# Nanobody design against a gamma-glutamylcyclotransferase AIG2-like protein

The target was a gamma-glutamylcyclotransferase AIG2-like domain-containing protein from Candidatus Pelagibacteraceae.

Target sequence: MIKALFVYGSLQPGAENEKYLKHIKGSWKEGYVLGNLVTEGWGSKIGFPVIRLNNKGDQIKGWLLESDELDRNWKMLDEFEGEEYKRSVTDIYLKDGSKQLAYIYELNE

Starting nanobody, numbered sequentially along the chain: QVQLQESGGGLVQAGGSLRLSCAASGSTLSRKMVGWYRQAPGKQREFVAISPGGHLKYAGSVKGRFTISRDNAKNTVYLQMNSLEPEDTAVYYCNVRIKKKDYWGQGTQVTVSA

The two are predicted to dock like this:
Amino acid sequence: MIKALFVYGSLQPGAENEKYLKHIKGSWKEGYVLGNLVTEGWGSKIGFPVIRLNNKGDQIKGWLLESDELDRNWKMLDEFEGEEYKRSVTDIYLKDGSKQLAYIYELNE
Amino acid sequence: QVQLQESGGGLVQAGGSLRLSCAASGSTLSRKMVGWYRQAPGKQREFVAISPGGHLKYAGSVKGRFTISRDNAKNTVYLQMNSLEPEDTAVYYCNVRIKKKDYWGQGTQVTVSA
Repeated sequence: MIKALFVYGSLQPGAENEKYLKHIKGSWKEGYVLGNLVTEGWGSKIGFPVIRLNNKGDQIKGWLLESDELDRNWKMLDEFEGEEYKRSVTDIYLKDGSKQLAYIYELNE
Repeated sequence: QVQLQESGGGLVQAGGSLRLSCAASGSTLSRKMVGWYRQAPGKQREFVAISPGGHLKYAGSVKGRFTISRDNAKNTVYLQMNSLEPEDTAVYYCNVRIKKKDYWGQGTQVTVSA
């Protein structure tokens, strides 16, 4: 069971919407995911980050939250992200050189 | 057929407030990306506020003065505009994105006098 979420936008620590994750007990680690930030549509014009996962893409920096509490929060997080995102699983690369599977909200194509 | 109807525009003195409404029919606004854009004379249309799902994003020029909100039960999105300035004078457009297609209202004029 995957108990991790990678965030790269407004849900990050210190960002506009961190409050949606602040009540979740867990550990935070910096890392990156492979993909491309979408350069077309509404997100690119206003600087609202949306990723398209791509194993040959750029390194997109962000934060990994590990928590046993995520399973009871997925419904709230899915509602918050809305229909423009979907929750997917991908490899997250950590600063210590390891990698780990995590959920991520990516572009819902 | 999705339709958007804006209301609430008008003439207001600088420092005043207005609340714009955008009623939607033909689709629910729940979980959709909704937004407000504006176009001043001789300028390109610019984003004012958007809300993809529960996210909120504001243009720097309106942050702290304007608030986007929605009432899913009334299928309506709002823009509360406080501390209005003459530079806020524009036609304001409601937007919703459904299945990757953008829908727009007809626009409502907001005029802020000095």

Every structure and every effect on binding described here was computed by a predictive model, not measured.

## CDR1 and CDR2 around the target's acidic stretch

Changing Arg31 to Asn in CDR1 and Gly53 to Thr in CDR2 gave a much poorer predicted binder than the starting design, the first baseline. Arg31 had formed a salt bridge with the target's Glu79 and hydrogen bonds to the backbone of Asp78 and Glu83, while Gly53 lay just within reach of target residues Phe80 to Gly82. The mutant could not be placed reliably on the target. Lost charge at 31 or crowding at 53 might each have been responsible.

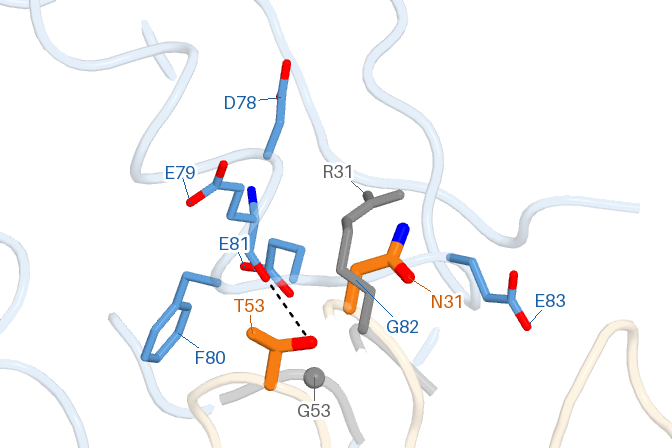
Arg31 to Asn and Gly53 to Thr beside target residues Asp78 to Glu83, with old side chains in gray, new ones in orange and the target's residues in blue. These views use one predicted model apiece and draw its polar contacts as dashes; the text counts only contacts that most of the models share.

With Pro52 to Arg in CDR2, the mutant was about as good a predicted binder as the baseline. Arginine kept proline's contacts with the target's Trp42 and Phe48, and added a salt bridge to Glu81 and a hydrogen bond to Tyr85. The binder's Arg97 also paired with the target's Glu84. The contacts do not explain why these gains brought no benefit, and Pro52 stayed.

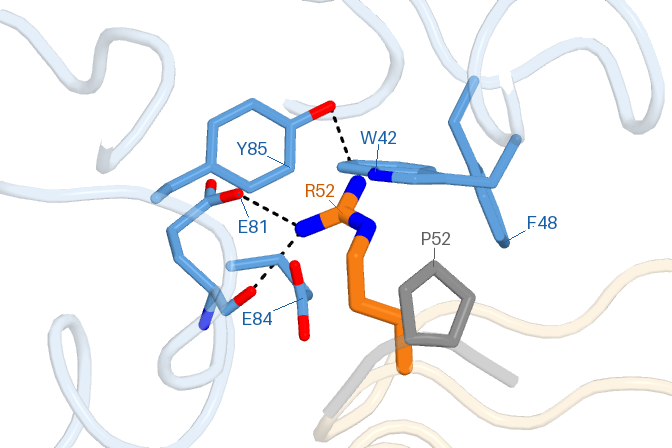
Pro52 to Arg, with the target's Trp42, Phe48, Glu81, Glu84 and Tyr85.

Ser30 to Arg in CDR1 made a better predicted binder. Serine had only grazed the target's Glu83, whereas arginine lay against Glu79 and formed a salt bridge with it. A long, positive side chain probably suited this run of carboxylates, and the mutant became the baseline.

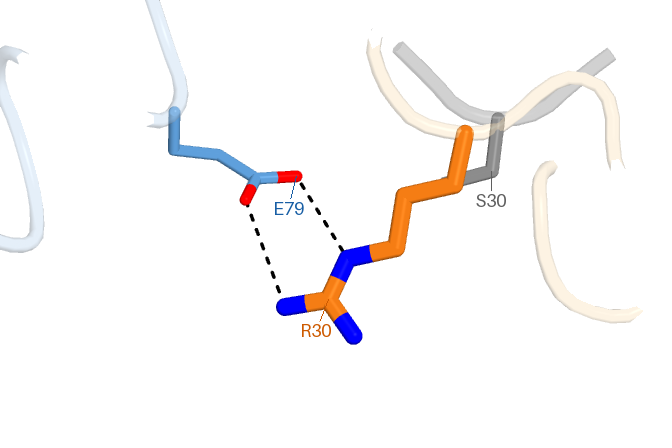
Ser30 to Arg, with the target's Glu79.

His55 to Arg in CDR2 also yielded a better predicted binder and was carried forward. Histidine had hydrogen-bonded to the target's Ser10 and Glu81 and rested against Phe48 and Phe80. Arginine kept the Ser10 bond and the aromatic contacts, reached Tyr85, and formed a salt bridge with Glu81. Its fuller positive charge plausibly accounted for the gain. Elsewhere, the binder's Pro52 gained contact with the target's Ile46 as framework Phe47 lost it, and Arg30 fitted less closely against the target's Glu79.

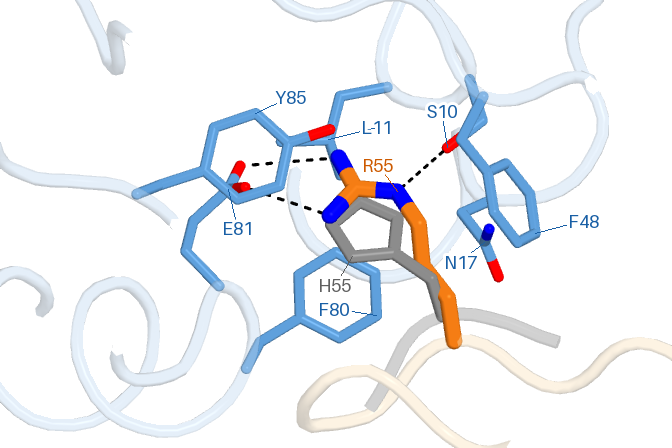
His55 to Arg, with target residues including Ser10, Phe48, Phe80, Glu81 and Tyr85.

## The target's aromatic patch and its edges

The mutant combining Met33 to Phe in CDR1 with Pro52 to Tyr and Gly54 to Thr in CDR2 was a far poorer predicted binder and was dropped. Met33 had touched the target's Trp42 and Glu84, Pro52 had sat against Trp42, Ile46 and Phe48, and Gly54 had shared a backbone hydrogen bond with Phe80. No dependable complex emerged. All three replacements added bulk, so crowding was plausible, but no single change could be blamed.

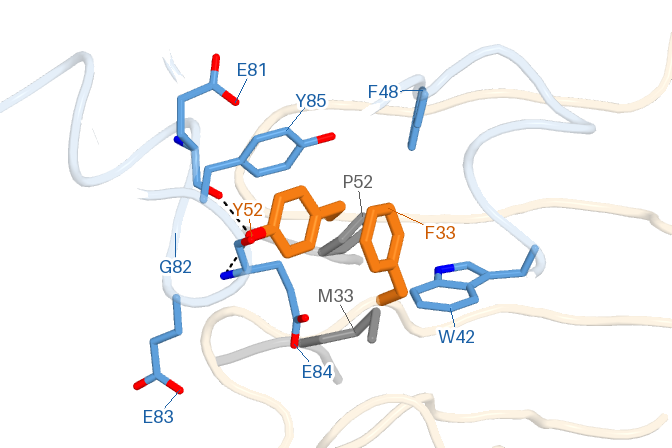
Pro52 to Tyr and Met33 to Phe, with the target's Trp42, Phe48 and Glu81 to Tyr85.

A poorer predicted binder came from Arg55 to Met. Methionine still lay against the target's Phe48, Phe80 and Tyr85, and its backbone bonded to that of Phe80, but the Ser10 hydrogen bond and Glu81 salt bridge were gone. Taken with the histidine result, this suggested that the site rewarded a polar, preferably charged tip as well as nonpolar contact. Arg55 was retained.

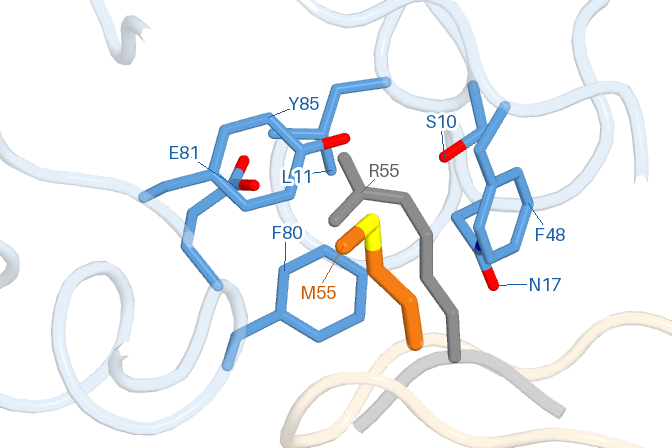
Arg55 to Met, with target residues including Ser10, Phe48, Phe80, Glu81 and Tyr85.

Met33 to Ala together with Pro52 to Arg produced a much poorer predicted binder, and neither was kept. Alanine hardly reached the target's Trp42 and Glu84. Arg52 held on to the target's Phe48 but left Trp42 and Ile46, and it paired with Glu84 while the binder's Lys100 lost its own salt bridge there. Because Arg52 alone had been neutral, suspicion fell on the shortened residue 33, although that earlier baseline lacked Arg30 and Arg55 and the comparison was imperfect.

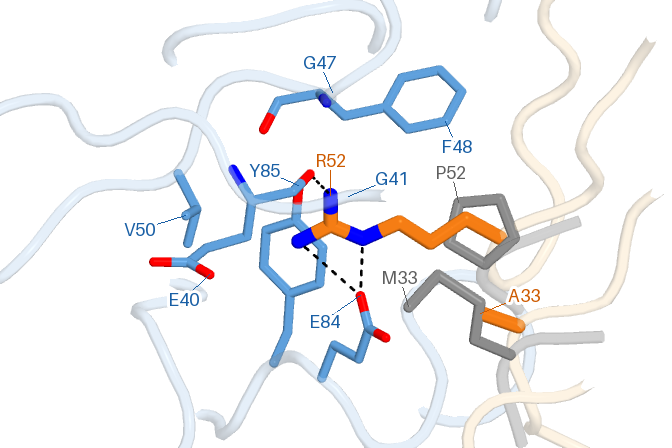
Pro52 to Arg and Met33 to Ala, with target residues including Phe48, Glu84 and Tyr85.

Gly53 to Phe, on its own, was a far poorer predicted binder. Glycine had skimmed target residues Glu79 to Gly82, at the end of a helix, and with phenylalanine the model found no convincing arrangement. There was probably too little room for a ring, and the baseline stood.

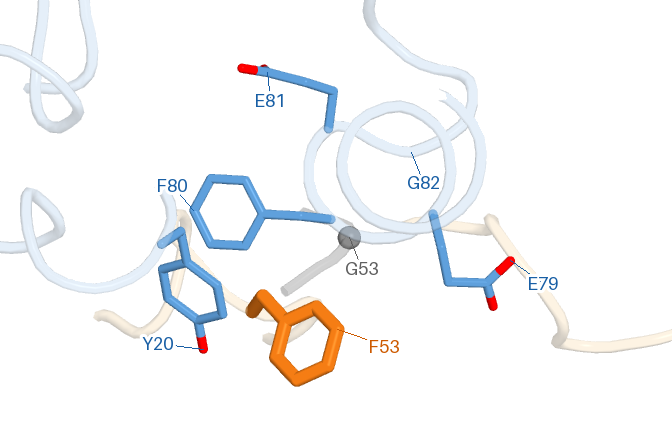
Gly53 to Phe, laid onto the baseline's pose, with the target's Tyr20 and Glu79 to Gly82.

Gly53 to Ser and Leu56 to Phe in CDR2, with Asp102 to Glu in CDR3, gave a better predicted binder, and all three entered the baseline. Ser53 made a new hydrogen bond to the backbone of the target's Glu79. Phe56, like leucine, only brushed the target's Glu16 and Phe48, and residue 102 had no lasting contact in either form. The binder's Arg97 settled against the target's Glu84, while Arg55 left Tyr85. A small hydroxyl fitting a tight space was an appealing explanation, but serine was never tested alone.

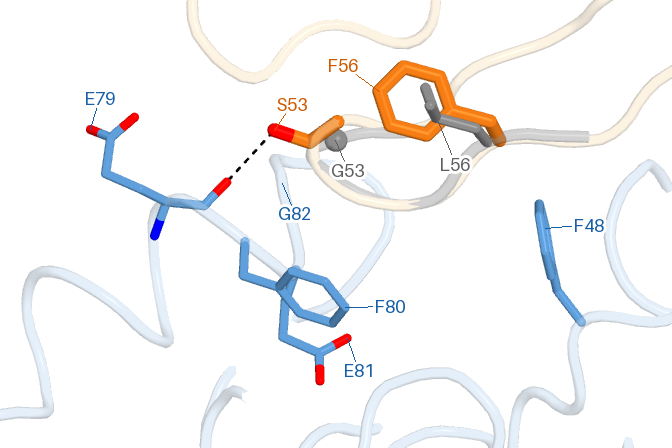
Gly53 to Ser and Leu56 to Phe, with the target's Phe48 and Glu79 to Gly82.

Ile50 to Gly in CDR2 left the nanobody a poorer predicted binder and was not adopted. Isoleucine had rested against the target's Ile46, and glycine made no consistent contact. The loss probably reflected the uncovering of that hydrophobic side chain, though glycine may also have loosened CDR2.

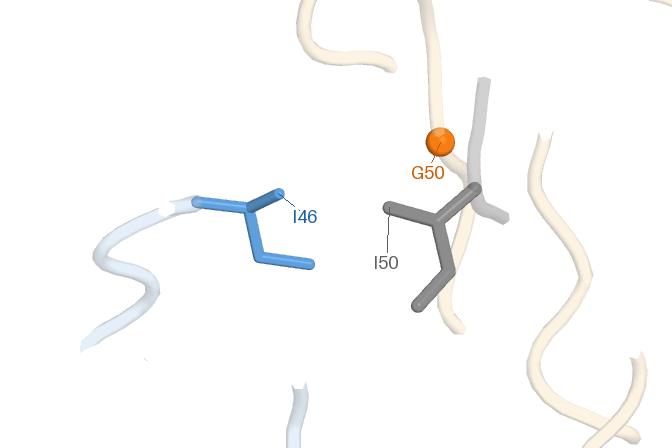
Ile50 to Gly, with the target's Ile46.

## Side chains and backbone from Asp78 to Glu83 of the target

Pairing Lys32 to His in CDR1 with Gly54 to Arg resulted in a much poorer predicted binder, so the baseline was unchanged. His32 made a hydrogen bond to the target's Glu83 in place of lysine's salt bridge. Arg54 touched the target's Phe80 but lost glycine's backbone bond to it. Neighbouring contacts suffered too: the binder's Arg31, Pro52 and Arg55 lost contacts with the target's Glu83, Trp42 and Ser10, respectively. This mutant could not separate the effects of its two changes.

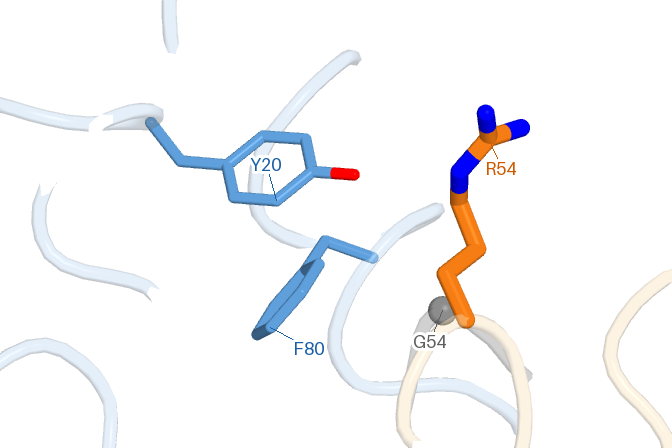
Gly54 to Arg, with the target's Tyr20 and Phe80.

Ser53 to Asp was a far poorer predicted binder and was set aside. Serine had bonded to the backbone of the target's Glu79, whereas the aspartate mutant had no trustworthy placement. A carboxylate cannot normally donate a hydrogen bond, and here it would probably have been repelled by the target's Glu79 and Glu81.

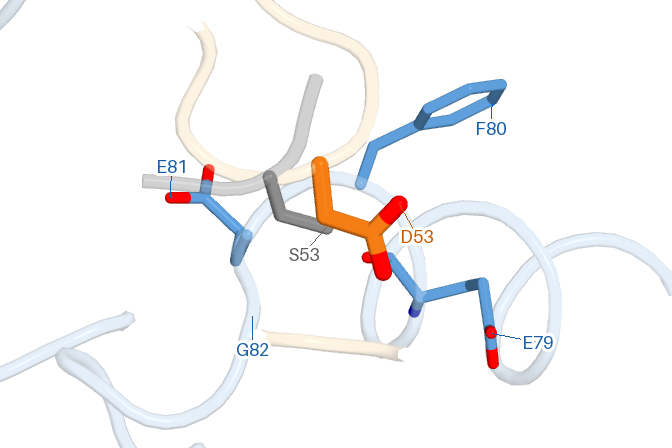
Ser53 to Asp, with the target's Glu79 to Gly82.

Changing Arg31 to His also gave a much poorer predicted binder. In this baseline, arginine hydrogen-bonded to the backbone of the target's Asp78 and Gly82 and lay along Glu79, Gly82 and Glu83. Histidine kept only the Glu79 contact and the backbone-to-backbone bond with Glu83. It apparently lacked the reach and hydrogen-bond donors of arginine, which stayed in place.

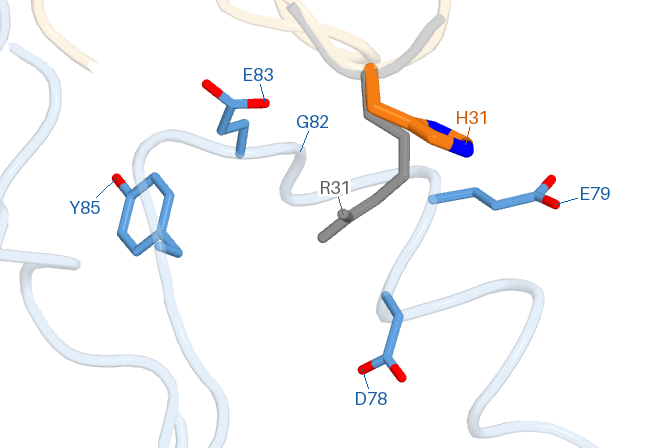
Arg31 to His, with the target's Asp78, Glu79, Gly82, Glu83 and Tyr85.

Lys32 to His, made alone, was again a far poorer predicted binder and was discarded. Histidine touched and hydrogen-bonded to the target's Glu83, but the salt bridge disappeared, as did the close fit of the binder's Arg31 against that glutamate. The position seemed to need a full positive charge. Since this change sufficed for a large loss, the earlier double mutant said little about Arg54.

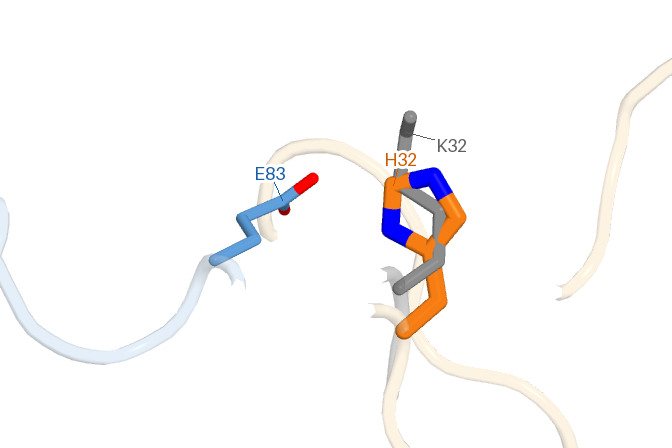
Lys32 to His, with the target's Glu83.

A much poorer predicted binder followed from Pro52 to Ile with Ser53 to Arg, and neither change was kept. Proline had contacted the target's Trp42 and Phe48, and serine the backbone of Glu79, but the mutant had no well-defined binding position. Crowding at 53 would fit the phenylalanine result, although isoleucine at 52 might have contributed.

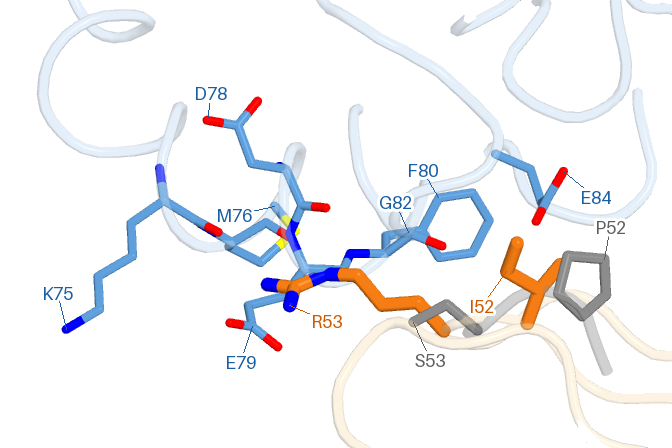
Ser53 to Arg and Pro52 to Ile, laid onto the baseline's pose, with target residues including Asp78, Glu79, Phe80 and Gly82.

Arg31 to Met made a far poorer predicted binder, leaving the baseline as it was. The model could not dock this mutant with any certainty. Methionine is long and flexible, but its side chain could not replace arginine's hydrogen bonds to the target's Asp78 and Gly82, which suggested that length alone was insufficient.

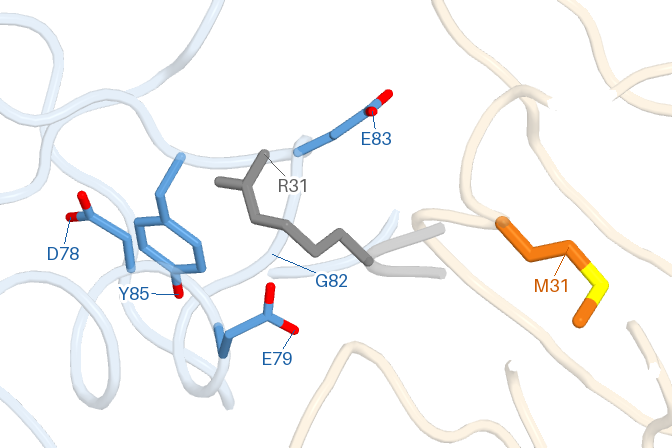
Arg31 to Met, laid onto the baseline's pose, with the target's Asp78, Glu79, Gly82, Glu83 and Tyr85.

## Position 57 and the target's Lys45 and Ile46

Arg31 to His combined with Lys57 to Gly in CDR2 was a poorer predicted binder and was not carried forward. His31 lost the same contacts as before. Lys57 had lain against the target's Ile46 and Phe48, while glycine scarcely touched Ile46. Framework Phe47 met the target's Lys45, and the binder's Pro52 left Phe48. The loss was smaller than with His31 alone, hinting that removing Lys57 helped, though the contacts did not clearly show why.

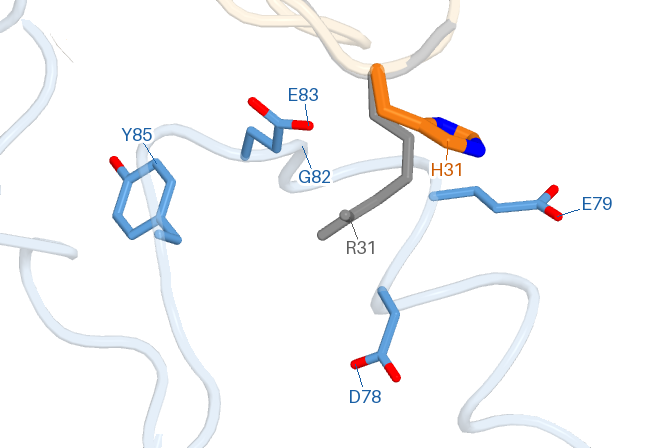
Arg31 to His, with the target's Asp78, Glu79, Gly82, Glu83 and Tyr85.

Gly35 to Asn in CDR1 with Lys57 to Gln gave a better predicted binder, and both were kept. Residue 35 had no persistent target contact before or after. Gln57 stayed against the target's Ile46 and added a hydrogen bond to its backbone, while both it and Pro52 lost contact with the target's Phe48. In the framework, Tyr37 hydrogen-bonded to the target's Lys45 and Phe47 leaned against it. Removing a positive charge near that lysine may have helped, but an indirect effect of Asn35 could not be excluded.

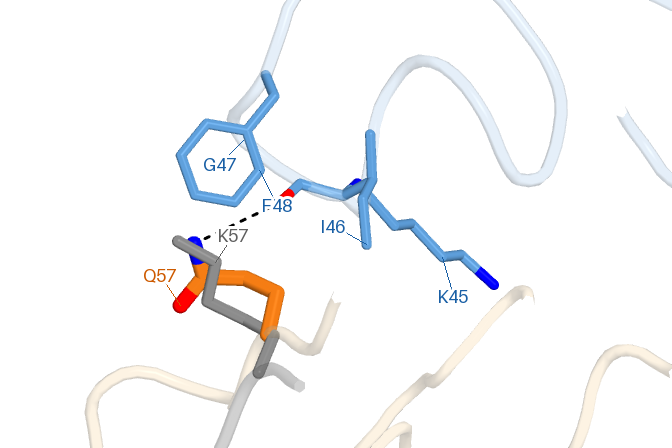
Lys57 to Gln, with the target's Lys45, Ile46, Gly47 and Phe48.

## The resulting design

That mutant was the best overall, a far better predicted binder than the starting nanobody, with a confidently modelled interface. It carried Ser30 to Arg, Gly35 to Asn, Gly53 to Ser, His55 to Arg, Leu56 to Phe, Lys57 to Gln and Asp102 to Glu.

Final sequence: QVQLQESGGGLVQAGGSLRLSCAASGSTLRRKMVNWYRQAPGKQREFVAISPSGRFQYAGSVKGRFTISRDNAKNTVYLQMNSLEPEDTAVYYCNVRIKKKEYWGQGTQVTVSA

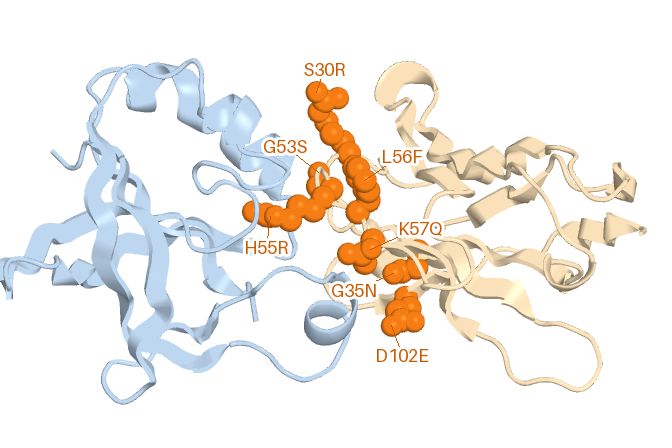
The whole final complex, with the target in pale blue, the binder in pale orange and the side chains that differ from the start as orange spheres.

## What the predictions favored

The predictions favored long, positive side chains facing the target's acidic stretch from Asp78 to Glu84. Binder Arg30 paired with Glu79, Arg31 bonded to the backbone of Asp78 and Gly82, and Lys32 paired with Glu83. Arg55 combined a salt bridge to the target's Glu81 with a hydrogen bond to Ser10 and contact with Phe48 and Phe80. In CDR3, Arg97 and Lys100 both paired with the target's Glu84, though neither was varied. Extra charge did not always help, as Arg52 showed.

Around the target's Trp42 and Ile46, the favored designs kept moderately sized nonpolar residues at binder positions 33, 50 and 52, with the clearest evidence for Ile50. Position 53 suited a small, uncharged glycine or serine, and Gly54 supplied a backbone bond to the target's Phe80. Gln57, Tyr37 and Phe47 engaged the target's Lys45 and Ile46, although the benefit of Gln57 was never isolated, nor was that of Ser53, Asn35, Phe56 or Glu102.

The changes to avoid, on these predictions, were replacing the charged side chains at binder positions 31, 32 or 55 with neutral ones, putting a bulky or acidic residue at 53, and stripping the side chain from 50.